# Reading the interface of a minibinder for an AMIN-like domain

The target, an AMIN-like domain-containing protein from Kribbella, has this sequence: MSTATLATVRAGRHACFDRIVFDVTSTPTAYSARYVPDVYRAGAGHLVPLRGGAKLELMLGVRAFDDAGHWAFQPPNQDELANVAGYRTLRQISYAGDTEGAAWVGIGLRARLPFRVFTLDGPGSGSRVVVDIAHRW

The starting design, a 75-residue minibinder, has this sequence: MKVKLIESKDGIAQLEVELDNGWKVPVTVPVADIENNPVYSSPLSEFSPKEIKSEKLTVEIDGKEYTLNVKVEEQ

Co-folded model of the target and the binder:
Amino acid sequence: MSTATLATVRAGRHACFDRIVFDVTSTPTAYSARYVPDVYRAGAGHLVPLRGGAKLELMLGVRAFDDAGHWAFQPPNQDELANVAGYRTLRQISYAGDTEGAAWVGIGLRARLPFRVFTLDGPGSGSRVVVDIAHRW
Amino acid sequence: MKVKLIESKDGIAQLEVELDNGWKVPVTVPVADIENNPVYSSPLSEFSPKEIKSEKLTVEIDGKEYTLNVKVEEQ
Repeated sequence: MSTATLATVRAGRHACFDRIVFDVTSTPTAYSARYVPDVYRAGAGHLVPLRGGAKLELMLGVRAFDDAGHWAFQPPNQDELANVAGYRTLRQISYAGDTEGAAWVGIGLRARLPFRVFTLDGPGSGSRVVVDIAHRW
Repeated sequence: MKVKLIESKDGIAQLEVELDNGWKVPVTVPVADIENNPVYSSPLSEFSPKEIKSEKLTVEIDGKEYTLNVKVEEQ
């Protein structure tokens, strides 16, 4: 009964797309992404403010806390999970809370552009959830 | 390629076209305009395309069938 935990969030620029990497301690139970008008925090349901002309809601089947209740993922600012200043498409990556064994992330984008989500094994026994968002249509 | 209806509301369709390379292309289009508005997408092309892949995809909305024309630039 392994339980994947979110460890870090990284972002990078590529020639044709912007990339977000979510480092997780094992394989997530699920993941999905969809465009939404607005993202709301899990639990209380308050609006998650996101910069940009479009918003992508990401669900990761991972936990933010370990079995002892400690933060495994401690961003200095939960509304800016990575520095994306100057990125072509990414505008903001915000933690939107967790519920029912899932962690939620709001992604602010320049526009409703093509995207893909996939996993990679590693490093070690962990895995990575990768989100790519194209620079253009 | 595949097309999926996400939602149809007030005469507007939200579609998702999945390309053969795994990219998902969101499409917002009035249902009445689906067959007149081709979809173009080239998320990985930095140069003039080496090849244009064209495909007609069928989507059903409220029991009626529509043809979506999709053109993808591939390298």

The site combines target strand residues, including F17, Y35, F115 and R116, with loop residues C16, R112 to P114, R136 and W137. The binder meets it mainly through its third strand, around positions 23 to 26, and a loop spanning positions 42 to 46.

All structures here are computed, and each change in binding reflects how a model rates the variant's interface, with nothing measured. Each trial alters the parent sequence, meaning the best design so far. Substitutions always refer to the binder.

## 1. What do W23L, E46Y and F47I do?

Predicted affinity is far lower, and the starting design remains the parent sequence. In that design, binder W23 lies against target F17, P114, F115, R116, D132, I133 and A134, while binder loop residues E46 and F47 touch target C16 and graze R136, respectively. The model cannot place the variant reliably. Leucine covers much less surface than tryptophan, a plausible cause, although the loop changes may contribute.

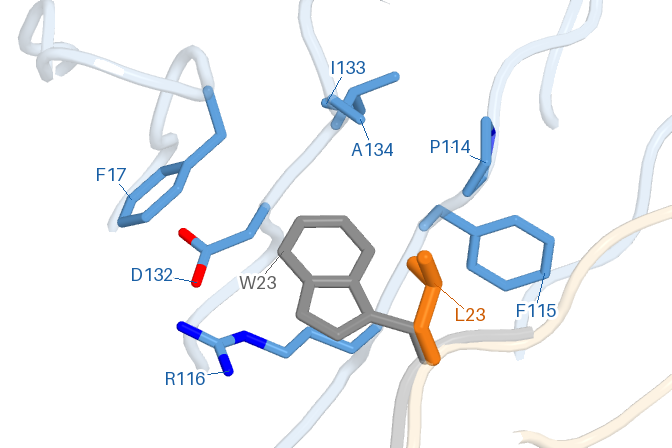
W23L is overlaid on the parent's pose, with the old side chain in gray, the new one in orange and target residues, including F17, P114 and F115, in blue. Only one of the repeated predictions is pictured each time, with dashes for its possible hydrogen bonds; the text follows the consensus of the predictions, so the two can differ.

## 2. How does the binder respond to V27E and Y40F?

The variant is a poorer predicted binder and is set aside. Position 27, in the third strand, has no lasting contact with the target as valine or glutamate. Y40, in the fourth strand, brushes target W137, and phenylalanine loses that touch. Such small contact changes explain little; a charge at 27 or the missing hydroxyl at 40 might disturb the binder itself.

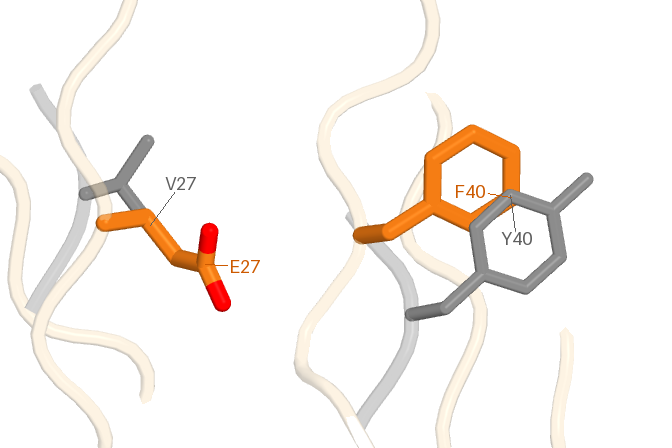
Y40F and V27E are shown with the old binder laid onto the new pose, and no target residue is near enough to be drawn.

## 3. What follows from P43T and F47L?

This variant is expected to be a much weaker binder, so it is dropped. Binder P43 rests against target P114, while F47 only skims R136. After the change, no dependable complex emerges. Proline restricts the backbone, so threonine may loosen the loop, but the two substitutions cannot be separated.

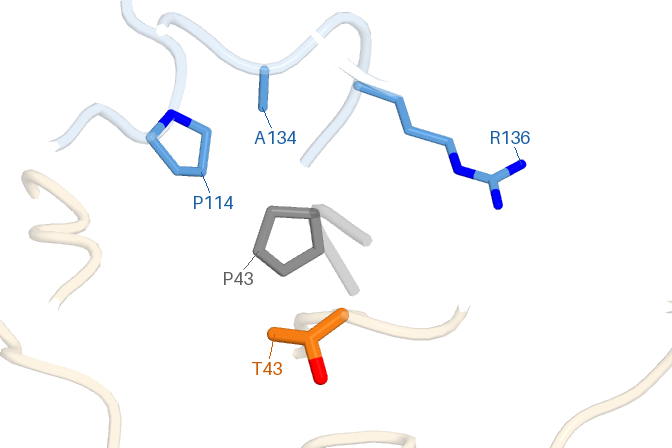
P43T is overlaid on the parent's pose beside target P114, A134 and R136.

## 4. Where do I34L, S41I and F47P lead?

They give a far poorer predicted binder, and the parent sequence stays. Helix residue I34 makes no persistent target contact, S41 in the fourth strand lightly touches target P114 and W137, and F47 is peripheral. Even so, the variant's placement is uncertain. These faint contacts do not explain the loss, though a branched residue at 41 or a proline at 47 could reshape the loop between them.

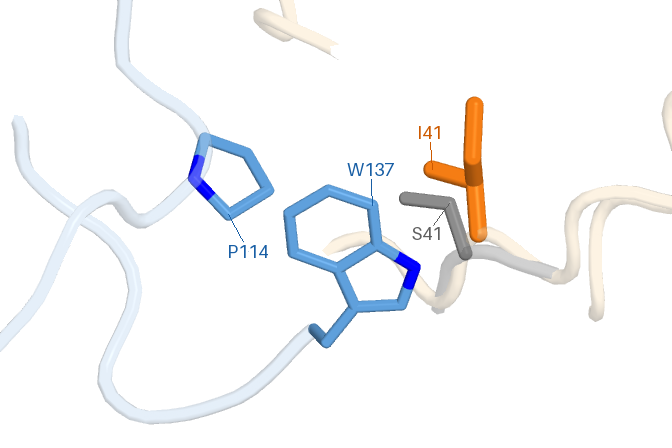
S41I is overlaid on the parent's pose near target P114 and W137.

## 5. What happens with E16D, P26E and F47Y?

Predicted affinity falls sharply, and none of these is kept. Binder P26 nestles against target Y35, R112 and L113, whereas E16, in the second strand, just reaches target F115 and F47 just reaches R136. The model finds no convincing arrangement for the variant. Replacing a compact ring with a flexible, charged chain at 26 is the leading suspect, since that position has the most contact of the three.

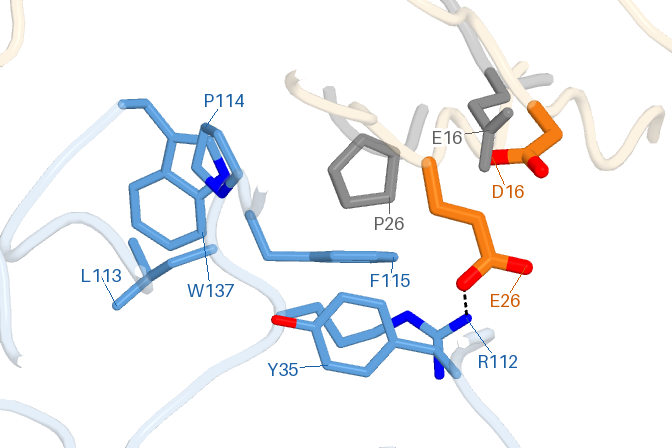
P26E and E16D appear with target Y35, R112, L113, P114, F115 and W137.

## 6. What is the effect of W23K and P30N?

The result is a much poorer predicted binder and is discarded. P30, further along the third strand, has no regular contact with the target, while W23 occupies the broad patch around target F17 and P114. The variant has no trustworthy docking. Lysine could in principle pair with target D132, but its thin chain probably cannot replace a flat aromatic face.

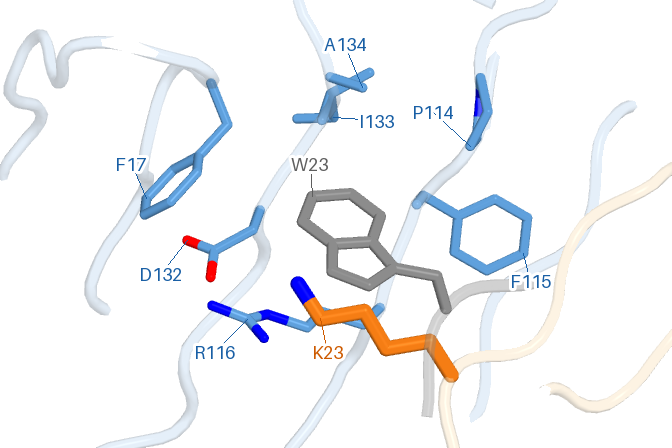
W23K is overlaid on the parent's pose among target residues including F17, P114 and D132.

## 7. How do N21S, W23M and E46A fare?

Together they make for far lower predicted affinity, leaving the parent sequence unchanged. Binder loop residue N21 grazes target R116, and E46 lies against C16, but the most extensive contact at stake is again that of W23. The modelled complex becomes unreliable. Methionine is nonpolar like leucine, which suggests that hydrophobicity alone is insufficient at 23.

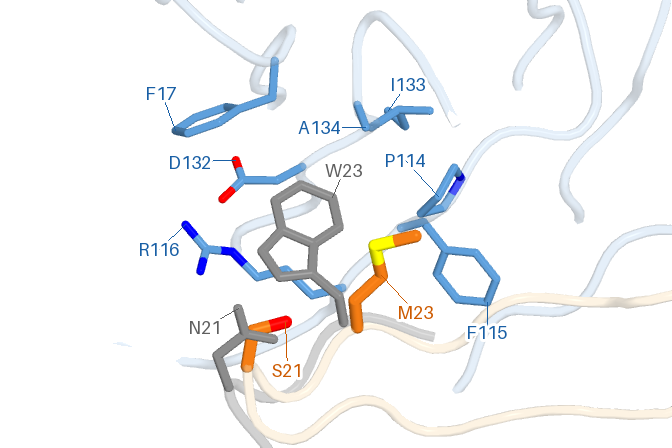
W23M and N21S are overlaid on the parent's pose near target residues including F17, P114 and R116.

## 8. What comes of K24L and E46Q?

The variant is expected to be a stronger binder and becomes the parent sequence. Like lysine, binder L24 lies against target F115 and forms a hydrogen bond with it, backbone to backbone. Q46 keeps the contact with target C16. The contact pattern therefore does not explain the gain. Leucine may suit the neighboring aromatic ring better, or the neutral amide may suit C16, but neither substitution is tested alone.

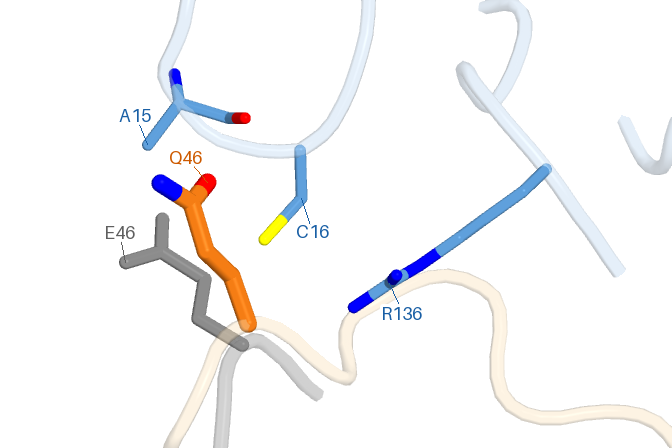
E46Q is shown with target A15, C16 and R136.

## 9. What do P43A and Q46E change?

Predicted affinity is lower, so the trial 8 design remains the parent sequence. Binder A43 still touches target P114 and adds contact and a backbone hydrogen bond with W137. Binder S42 also gains a hydrogen bond to that residue's backbone, and the restored E46 still meets C16. However, binder L44 leaves target F17. The loop may be trading useful nonpolar contact for hydrogen bonds, although the return to glutamate could also matter.

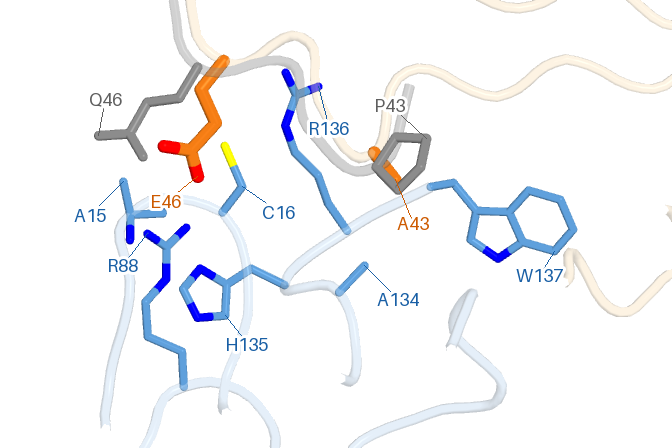
P43A and Q46E appear with target residues including C16, A134, R136 and W137.

## 10. What results from W23R and P26M?

This pair yields a far poorer predicted binder and is not retained. It replaces both rings on the binder's contact strand: W23 by target F17 and P114, and P26 by Y35, R112 and L113. The model no longer settles on a binding position. Arginine has a flat end, but it brings positive charge near target R116, and methionine lacks proline's rigidity. Either could be responsible.

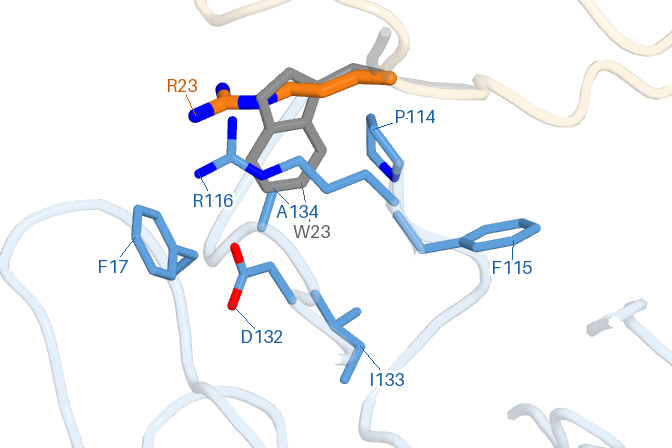
W23R is overlaid on the parent's pose among target residues including F17, P114, R116 and D132.

## 11. How does the design take W23I and T28Q?

It is expected to be a far weaker binder, and the parent sequence stands. T28, in the third strand, makes only glancing contact with target R112, so the loss of a credible complex more likely traces to position 23. Isoleucine, like the other replacements tried there, lacks the wide ring system that spans target F17, P114 and their neighbors.

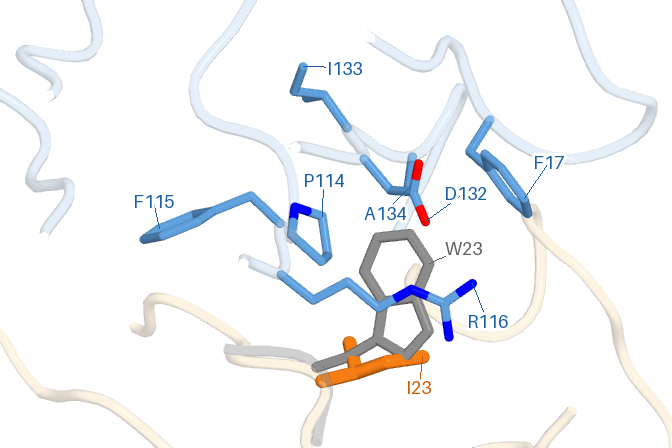
W23I is overlaid on the parent's pose near target residues including F17, P114 and I133.

## 12. What happens with S41D and P43R?

Predicted affinity drops steeply, and both are left behind. Binder D41 loses serine's light contact with target P114 and W137. R43 keeps P114, reaches R136 and W137, and hydrogen-bonds to the W137 backbone. Meanwhile, binder S42 loses its backbone bond to W137, and L44 parts from F17. The long arginine's new contacts apparently fail to make up for those lost by its neighbors.

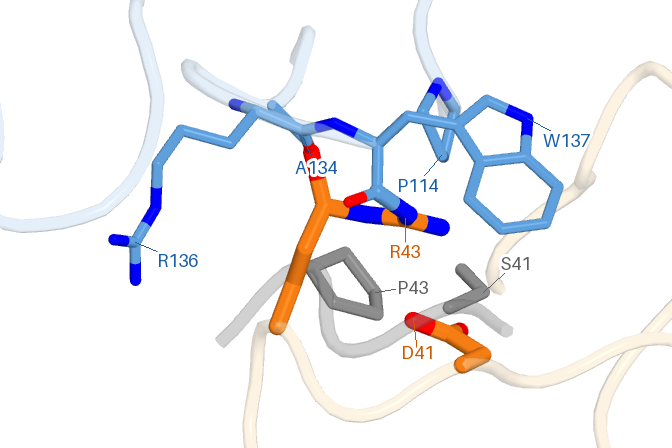
P43R and S41D are shown with target P114, A134, R136 and W137.

## 13. Where do P26M and Q46E leave the binder?

It becomes a much poorer predicted binder, so the parent sequence is kept. The variant cannot be positioned with confidence, leaving P26's contacts with target Y35, R112 and L113 without a clear replacement. Glutamate at 46 sits against target C16 in both the starting design and trial 9. That points to P26M as the likelier cause, perhaps because methionine is too long and flexible.

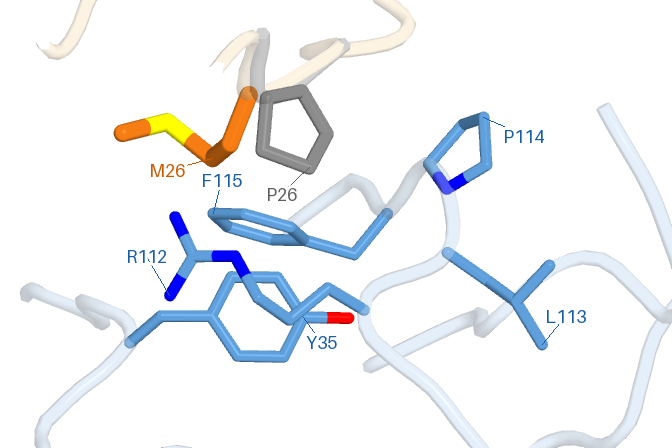
P26M is overlaid on the parent's pose beside target residues including Y35, R112 and L113.

## 14. What do P26E and P43Q bring?

They bring much lower predicted affinity and are not adopted. Binder E26 keeps contact with target Y35 and forms a salt bridge with R112, but no longer lies against L113. Q43 gives up target P114 and only brushes W137. Binder Q14 also loses its hydrogen bond to R112, and L44 loses F17. A new charge pair seems a poor exchange for the fit of the two prolines.

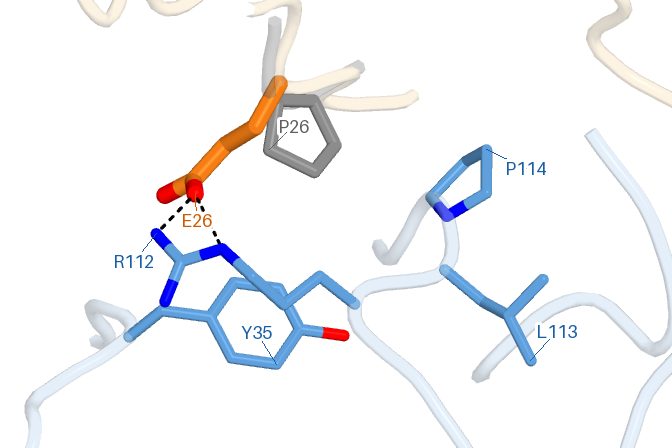
P26E appears with target Y35, R112, L113 and P114.

## 15. What is the outcome of Y40F and S41D?

The variant is expected to be a much weaker binder and is passed over. Both fourth-strand positions lose their slight contacts, 40 with target W137 and 41 with P114 and W137. Binder S42 also loses its backbone bond to W137, and L44 separates from F17. Trial 12 shares S41D and those same two losses, suggesting that aspartate here displaces the loop.

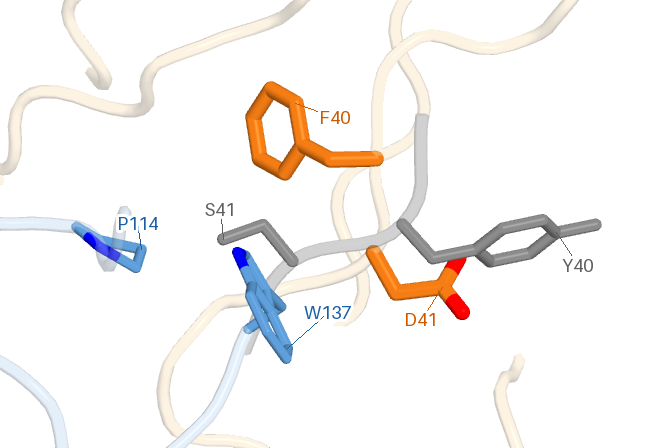
S41D and Y40F are shown near target P114 and W137.

## 16. How do L24F and P26R play out?

Predicted affinity is far lower, and the parent sequence carries on. Binder L24 pairs with the target F115 backbone and P26 sits by R112, but the variant has no well-defined binding position. Phenylalanine might crowd F115, while arginine removes the proline ring and puts like charges close together. The earlier results at 26 make P26R a plausible cause without clearing L24F.

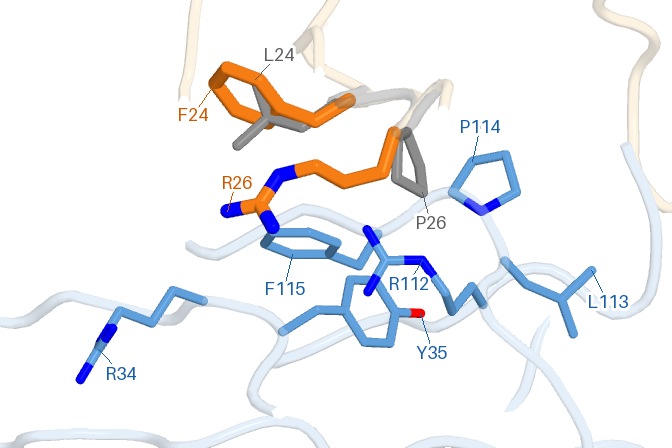
P26R and L24F are overlaid on the parent's pose near target residues including Y35, R112 and F115.

## 17. What follows from P43D and S45Q?

A far poorer predicted binder results, and it is not carried forward. Binder D43 loses hold of target P114. Q45 merely skims C16 and R136, where serine made a hydrogen bond to R136 through its backbone. Binder S42 loses its backbone bond to W137, and L44 shifts from F17 to A134. The loop appears to slip, possibly because aspartate offers neither proline's rigidity nor its nonpolar surface.

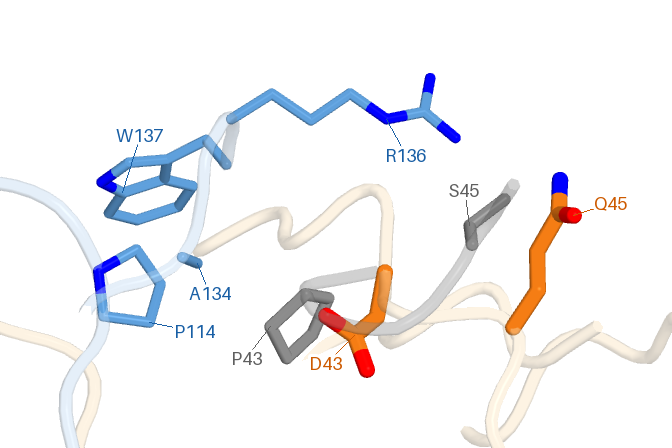
P43D and S45Q appear with target P114, A134, R136 and W137.

## 18. What do G22D, L44M and S45V do?

The variant is a better predicted binder and becomes the parent sequence. Binder D22, in the third strand, touches target F115 and R116 as lightly as glycine does. M44 maintains contact with F17, and V45 preserves the backbone hydrogen bond to R136, which needs no serine hydroxyl. Q46 loses contact with C16. The contacts offer no clear explanation: methionine may fit F17 better, or aspartate may complement R116's charge, but no single substitution can take the credit.

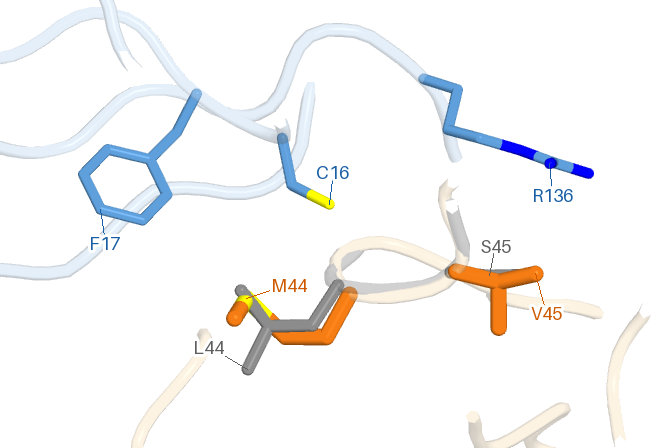
L44M and S45V are shown with target C16, F17 and R136.

## What the target wants from a binder

The best design overall comes from trial 18 and carries G22D, K24L, L44M, S45V and E46Q. It is expected to be a much stronger binder than the starting design, and the model is confident in its interface.

Its sequence is: MKVKLIESKDGIAQLEVELDNDWLVPVTVPVADIENNPVYSSPMVQFSPKEIKSEKLTVEIDGKEYTLNVKVEEQ

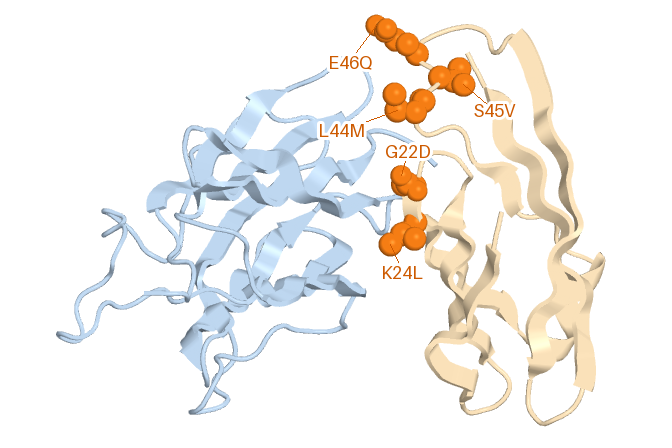
The whole final complex shows the target in pale blue, the binder in pale orange and the side chains that differ from the start as orange spheres.

On the binder's strand, the predictions favor a broad tryptophan at 23 against the target patch around F17 and P114, and a compact proline at 26 against Y35, R112 and L113. Between them, L24 pairs with the target F115 backbone and V25 rests against P114.

In the loop, they favor proline at 43 against target P114 and a nonpolar side chain, methionine or leucine, at 44 against F17. The backbones of binder positions 42 and 45 should stay within hydrogen-bonding reach of target W137 and R136. Contact between position 46 and target C16 appears dispensable.

The predictions disfavor every replacement tried for binder W23, P26 and P43, as well as variants that alter Y40, S41 or F47, though each was tested alongside other substitutions. They also argue against adding hydrogen bonds or salt bridges at the expense of the existing fit, since every variant in which position 44 is seen to leave target F17 has lower predicted affinity.